# Editing a minibinder against an ArsR-family regulator

The target is an ArsR-family transcriptional regulator from Ilyobacter.

Target sequence: MIIDDFQIKVFKALGHPVRFAIVKKLLEGERCVCQLQEDVDFSQSNLSQHLKILKNSGVLSSEKKGLNVHYKIKRDEIIEVIRLVESFVKKDILEMAEGMK

Starting binder sequence: SPLSSSERERRIREYKKAAIILIYLSKYGISILEEEEREEERGEGEGEEAEMRLTPEDREIWLRKRRRRLRAAKKLLRLLEAA

Here is the predicted structure of the unmutated complex.
Amino acid sequence: MIIDDFQIKVFKALGHPVRFAIVKKLLEGERCVCQLQEDVDFSQSNLSQHLKILKNSGVLSSEKKGLNVHYKIKRDEIIEVIRLVESFVKKDILEMAEGMK
Amino acid sequence: SPLSSSERERRIREYKKAAIILIYLSKYGISILEEEEREEERGEGEGEEAEMRLTPEDREIWLRKRRRRLRAAKKLLRLLEAA
Repeated sequence: MIIDDFQIKVFKALGHPVRFAIVKKLLEGERCVCQLQEDVDFSQSNLSQHLKILKNSGVLSSEKKGLNVHYKIKRDEIIEVIRLVESFVKKDILEMAEGMK
Repeated sequence: SPLSSSERERRIREYKKAAIILIYLSKYGISILEEEEREEERGEGEGEEAEMRLTPEDREIWLRKRRRRLRAAKKLLRLLEAA
């Protein structure tokens, strides 16, 4: 596997569209569940179950701070992966637009 | 203004990594959504598991995007390996 530091469970956790979107929101820093639920992209009520999967896979860590639970990306390598994928997606979209001529 | 040979090689390695990562993420995303589809068709999974599933409409949109992205990433990887 090209990325030896990641287990299959990390890629499975990040593969789901909702979970990938959650991790993207955490690139700028930790957030509590309430902050994530305010985002229109996560308006459905299943956010807590996705966060549990992301934590159990080792993508996120959590910490109780007062009455709230905060989540953050557990490892810098995960941040690097997300940034690389975003860069590729932007390029892929441009190439598809050019190729349709 | 052209990139040096070593700078070009470094960029090719970075784009290869990104393509490979995207291939894996797309494959696993497709597998997850296809399994949700099969479970729904068989009437399996109730409660929390069923509540985590995308609607059939959203699932088809995401499957189409992921399959297109998978094909594009594979094509890019082949081009980069030939360079």

All structures and binding effects described here are computed rather than measured.

## Round 1

With M52D+R66L+R69N, is binding tightened or loosened? Greatly loosened, the prediction says. Binder M52 originally rests against target Q49 and I53, R66 grazes target G15 and P17, and R69 meets target V89. The variant has no reliable placement, perhaps because aspartate brings charge where methionine supplies packing. The starting design remains the reference, the best so far, which each round edits and is judged against.

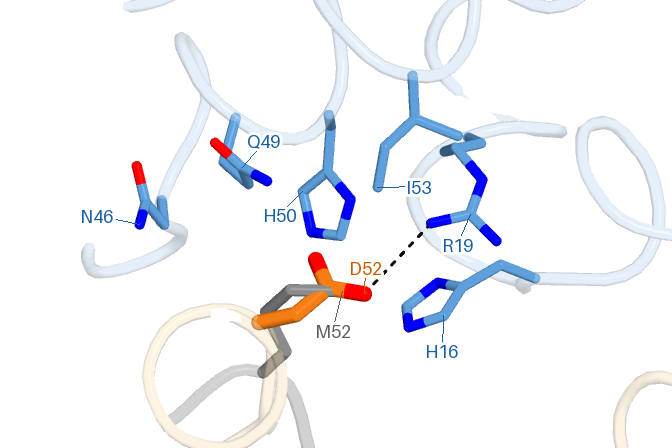
M52D near target Q49, H50 and I53, with the old side chain gray, the new one orange and target residues blue. These views use one predicted model apiece and draw its polar contacts as dashes; the discussion ignores those that don't recur across predictions.

## Round 2

Is I21V better, worse or the same as the reference? Far worse, as modelled. Binder I21 sits against target V81, and with valine the docking becomes uncertain. Valine is only one carbon smaller, so this hydrophobic contact may need isoleucine's full reach.

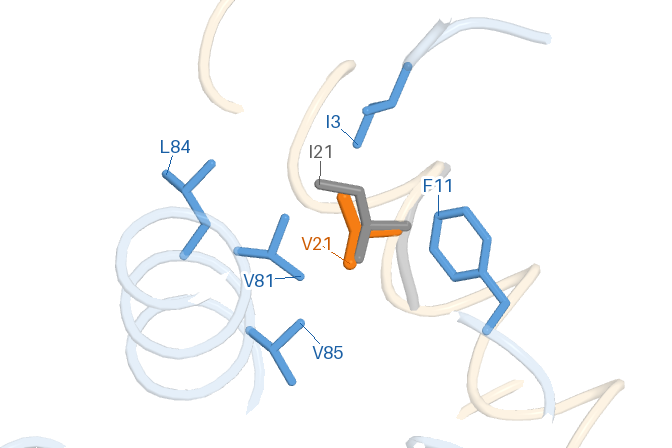
I21V overlaid on the earlier pose, near target V81, L84 and V85.

## Round 3

Should L79E go into affinity maturation? It is optional; predicted binding is about the same. Neither leucine nor glutamate at binder position 79 touches the target consistently, which may explain the indifference. The reference stays unchanged.

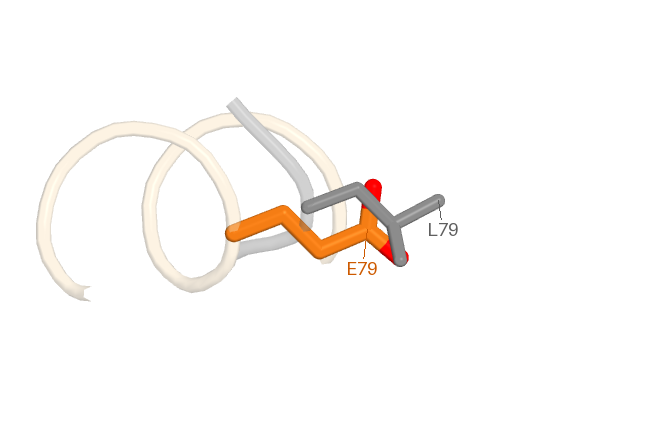
L79E, with no target residue close enough to draw.

## Round 4

Does E14D+I32F+M52F help, hurt or make no difference? It hurts predicted binding badly. Beforehand, binder E14 skims target L84, I32 leans on target K12, and M52 meets target Q49 and I53. Afterwards, no dependable complex emerges. Rigid rings may fit poorly where aliphatic chains sit, but no edit is isolated.

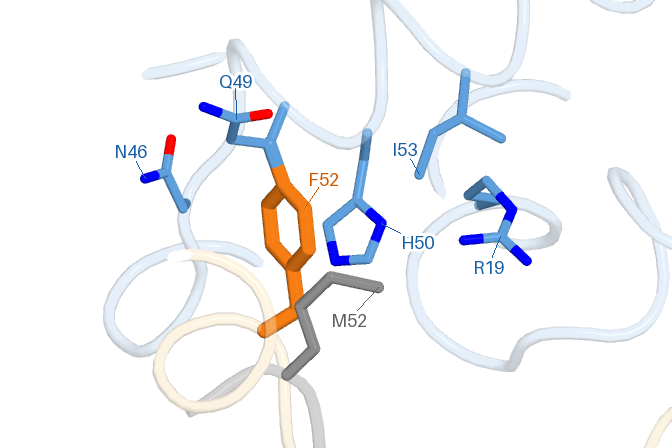
M52F near target Q49, H50 and I53.

## Round 5

Does Y28R+R68H tighten or loosen binding? It loosens it sharply, by computation. Binder Y28 covers target I8, F11 and K12, while binder R68 touches target M96. The variant cannot be placed reliably. Arginine beside target K12 could cause charge repulsion, though R68H may also contribute.

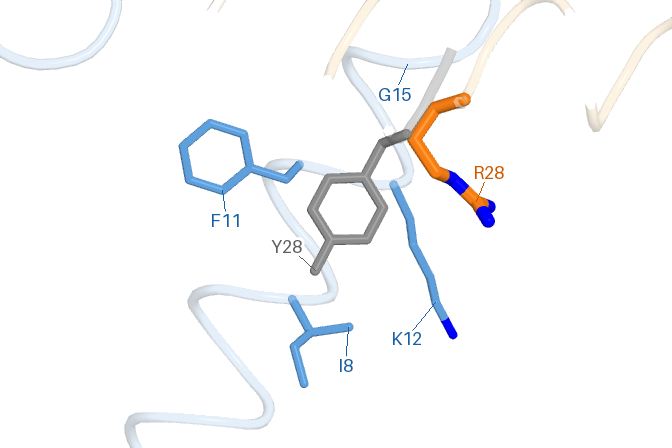
Y28R near target I8, F11 and K12.

## Round 6

Is R11L+Y28A+W62F better than the reference, worse or level? Better, in the prediction. Binder R11 has no lasting partner, whereas L11 lies against target M100. Binder A28 keeps only target F11 from tyrosine's contacts, and F62, like tryptophan, meets target P17. Binder L76 also gains target I93. New hydrophobic packing may explain the gain, but the edits share the credit. All three enter the reference.

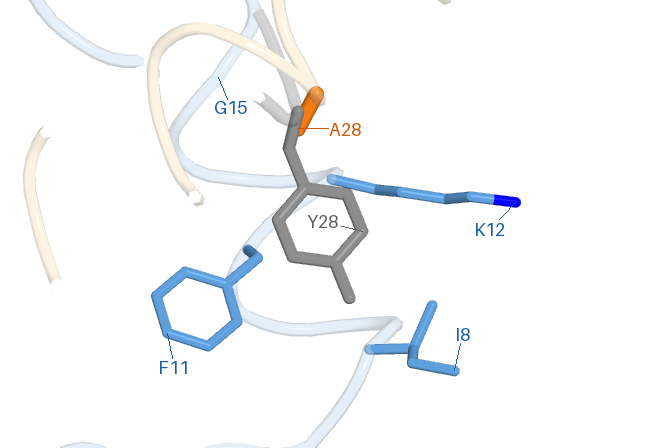
Y28A near target I8, F11, K12 and G15.

## Round 7

Should A28M+L33N+T55S be carried forward? No; it is predicted to undermine binding severely. Binder A28 touches target F11, L33 touches target P17, and the binder's loop residue T55 has no regular partner. The variant's placement is uncertain. Polar asparagine may be a poor substitute for leucine against a proline ring, though the edits are not separated.

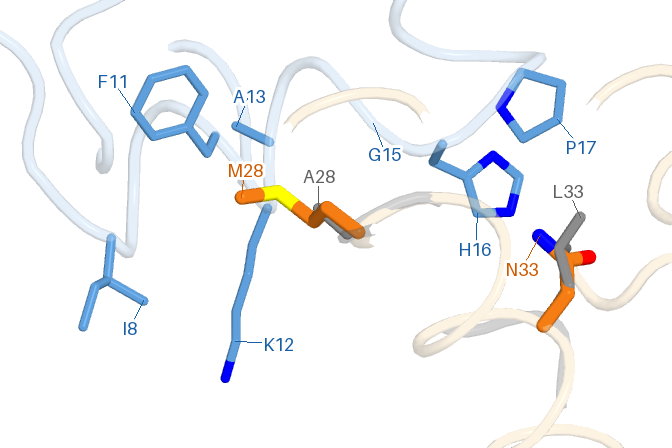
A28M+L33N overlaid on the earlier pose, near target F11 and P17.

## Round 8

How does E36F rate: helpful, harmful or neutral? Very harmful, as computed. Binder E36 hydrogen-bonds to target H16. Phenylalanine's side chain cannot make that bond, and no convincing complex forms, suggesting that this histidine wants a polar partner.

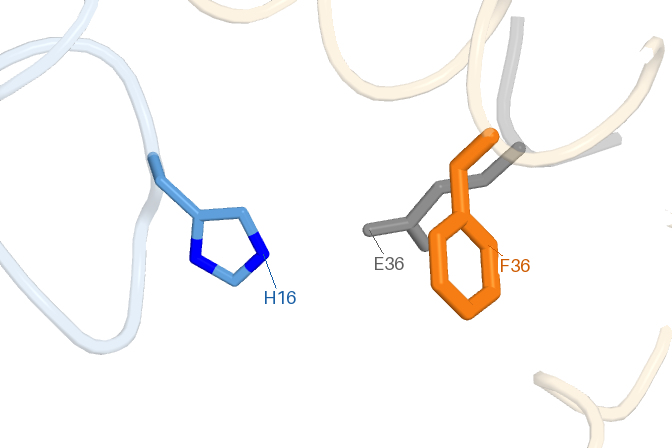
E36F overlaid on the earlier pose, beside target H16.

## Round 9

With E51Q, is binding tightened or loosened? Seemingly neither, in the model. Binder E51 hydrogen-bonds to target N46, whereas Q51 only brushes target S45 and N46. Elsewhere, binder L79 gains contact with target M100. The bond may be dispensable or its loss offset. The reference keeps E51.

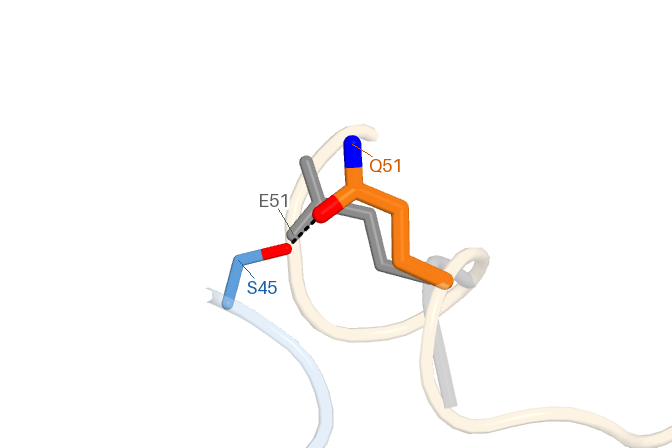
E51Q near target S45, with the old binder overlaid on the new pose.

## Round 10

Is L25F+M52D+F62Y better, worse or the same? Much worse, by prediction. Binder L25 nestles against target F11 and L14, M52 against target Q49, H50 and I53, and F62 against target P17. The variant has no trustworthy docking. M52D, shared with round 1, is a suspect, though neither round tests it alone.

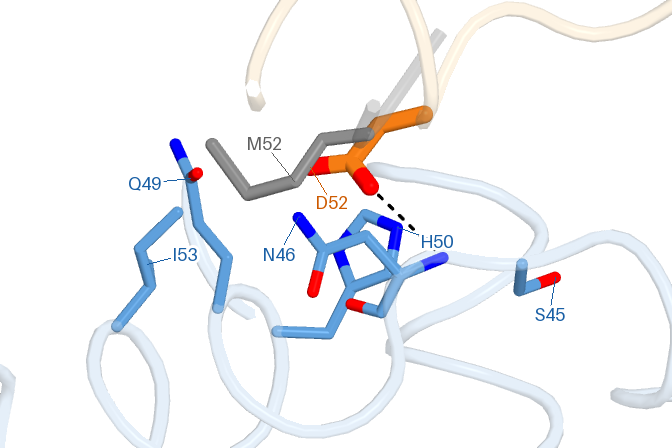
M52D near target N46, Q49, H50 and I53.

## Round 11

Should L22V+L79E go into affinity maturation? Yes; it is predicted to boost binding. Binder V22 retains leucine's contacts with target V85 and F88. Binder L79 only grazes target L94, whereas E79 forms a salt bridge with target K101. Binder A73 gains target F88, while binder E48 loses its hydrogen bond to target Q49.

The charge pair may help, but L79E alone is neutral on the starting design, so its value could depend on the other changes. Both edits join the reference.

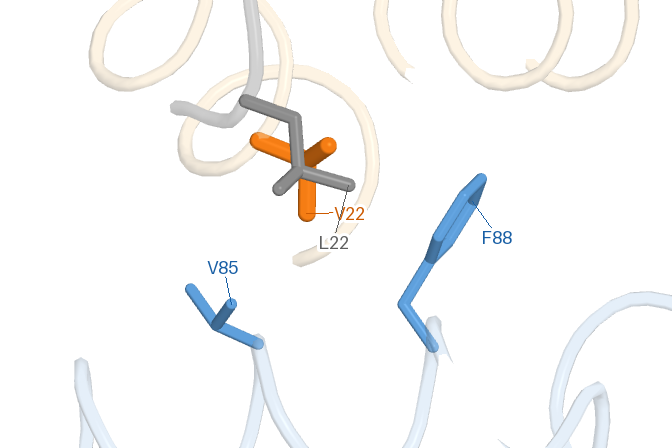
L22V beside target V85 and F88.

## Round 12

Does A18H+F62I help, hurt or leave binding alone? It hurts greatly, as modelled. Binder A18 fits against target L84 and binder F62 against target P17; the variant's contacts cannot be assigned with confidence. Histidine may crowd alanine's small space, and isoleucine gives up an aromatic face suited to proline.

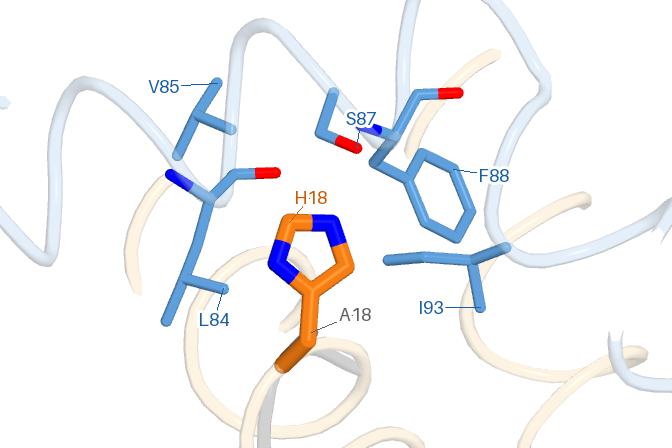
A18H overlaid on the earlier pose, near target L84 and F88.

## Round 13

Does L25P tighten or loosen binding? It loosens predicted binding drastically. Binder L25 contacts target F11 and L14 from within the first helix, and proline leaves no credible docking. It probably both removes hydrophobic packing and distorts the helix, since it lacks a backbone amide hydrogen.

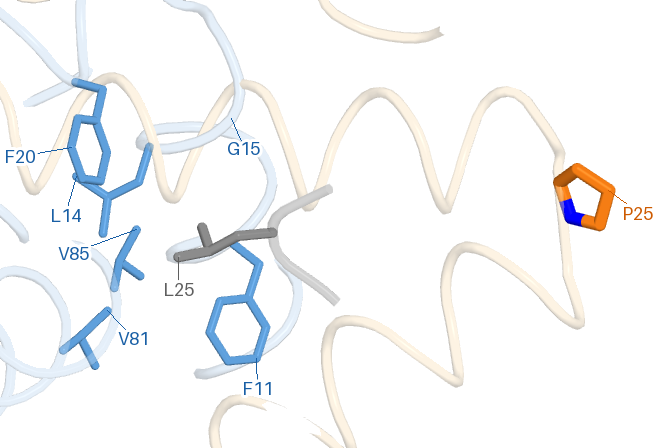
L25P overlaid on the earlier pose, near target F11 and L14.

## Round 14

Is M52Q+R66L better, worse or level with the reference? Far worse, by computation. Binder M52 spans target Q49, H50 and I53; Q52 keeps only H50 of these and hydrogen-bonds to target R19. Binder L66 loses arginine's light touch on target P17. The new bond apparently cannot compensate for the lost contacts.

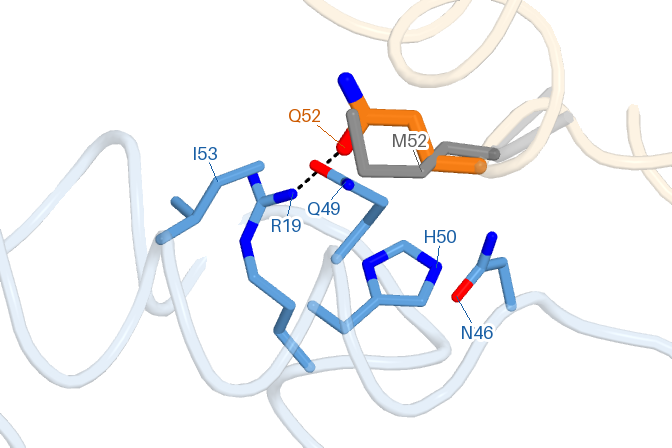
M52Q near target R19, Q49, H50 and I53.

## Round 15

Should A28D+E48D be carried forward? No; it is expected to weaken binding severely. Binder A28 lightly touches target F11, K12 and G15, and binder E48 skims target N46 and Q49. The variant's position is unresolved. Such faint contacts explain little, although charge beside target F11 or aspartate's low helix propensity could matter.

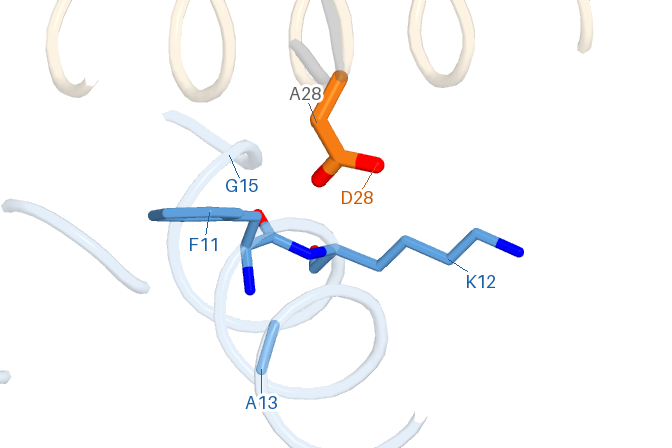
A28D overlaid on the earlier pose, near target F11, K12 and G15.

## Round 16

How does A18Y+M52L rate: helpful, harmful or neutral? Very harmful, in the prediction. Binder Y18 keeps alanine's contact with target L84, while L52 retains target H50 but trades Q49 and I53 for N46. Binder V22 loses target V85, and binder E51 loses its hydrogen bond to target N46. Either edit may shift the fit.

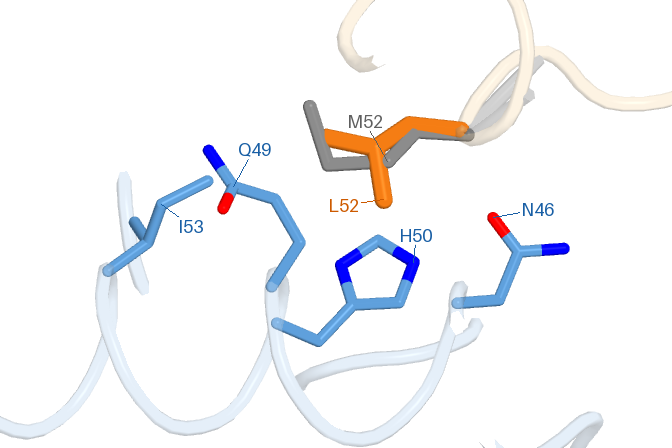
M52L near target N46, Q49, H50 and I53.

## Round 17

With L33Q+A73M, is binding tightened or loosened? Much loosened, as modelled. Binder L33 rests on target P17 and binder A73 on target F88, but the variant yields no dependable complex. Glutamine may be too polar for the first site, or methionine too large for the second.

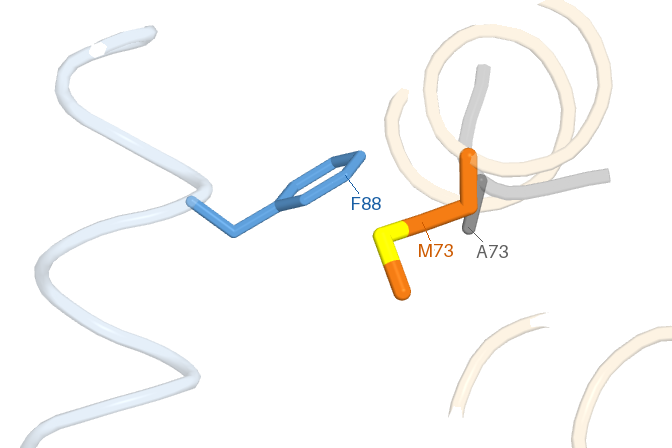
A73M overlaid on the earlier pose, beside target F88.

## Round 18

Is R66Y better, worse or the same? Better, by prediction. Binder R66 merely brushes target P17, whereas Y66 lies against it and hydrogen-bonds to the backbone of target G15. A ring tipped with a hydroxyl plausibly suits both partners. Binder L54 and F62 also gain target F42, and binder M52's backbone bonds to target H50, although binder R8 loses its bond to target M100's backbone. R66Y enters the reference.

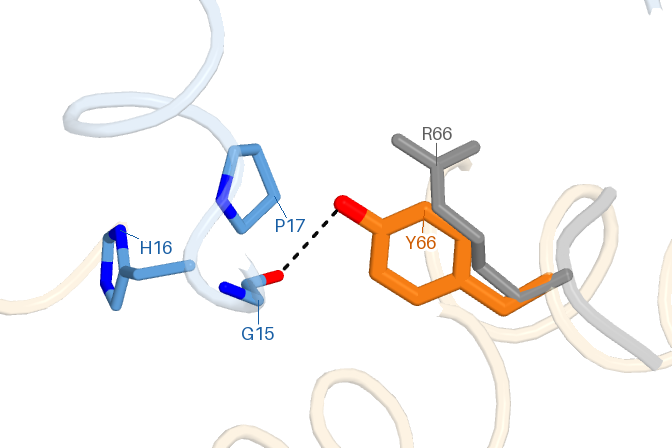
R66Y near target G15, H16 and P17.

## The final design

The best design carries R11L+L22V+Y28A+W62F+R66Y+L79E. It is predicted to bind far better than the start, with a confidently modelled interface.

Final sequence: SPLSSSERERLIREYKKAAIIVIYLSKAGISILEEEEREEERGEGEGEEAEMRLTPEDREIFLRKYRRRLRAAKKLLRELEAA

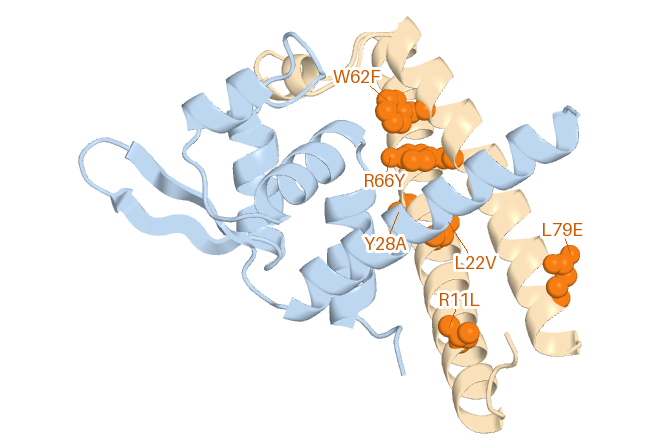
The final complex, with the target pale blue, the binder pale orange and side chains that differ from the start as orange spheres.

## What this target wants

The predictions favor closely fitted hydrophobic side chains along the target's helices: binder I21 at target V81, L25 at target F11 and L14, and V22 at target V85 and F88. Small alanines at binder positions 18 and 73 and flexible methionine at 52 also appear preferred, although that evidence comes from combined edits.

Around target G15, H16 and P17, they favor a hydrogen-bonding glutamate at binder position 36 and tyrosine at 66, both supported by single edits, probably alongside leucine at 33 and an aromatic ring at 62.

They argue against shortening binder I21, putting proline at 25 or replacing E36 with a nonpolar ring. More tentatively, they disfavor charge at 28, polar amides at 33, bulk at 18 or 73, and replacing M52.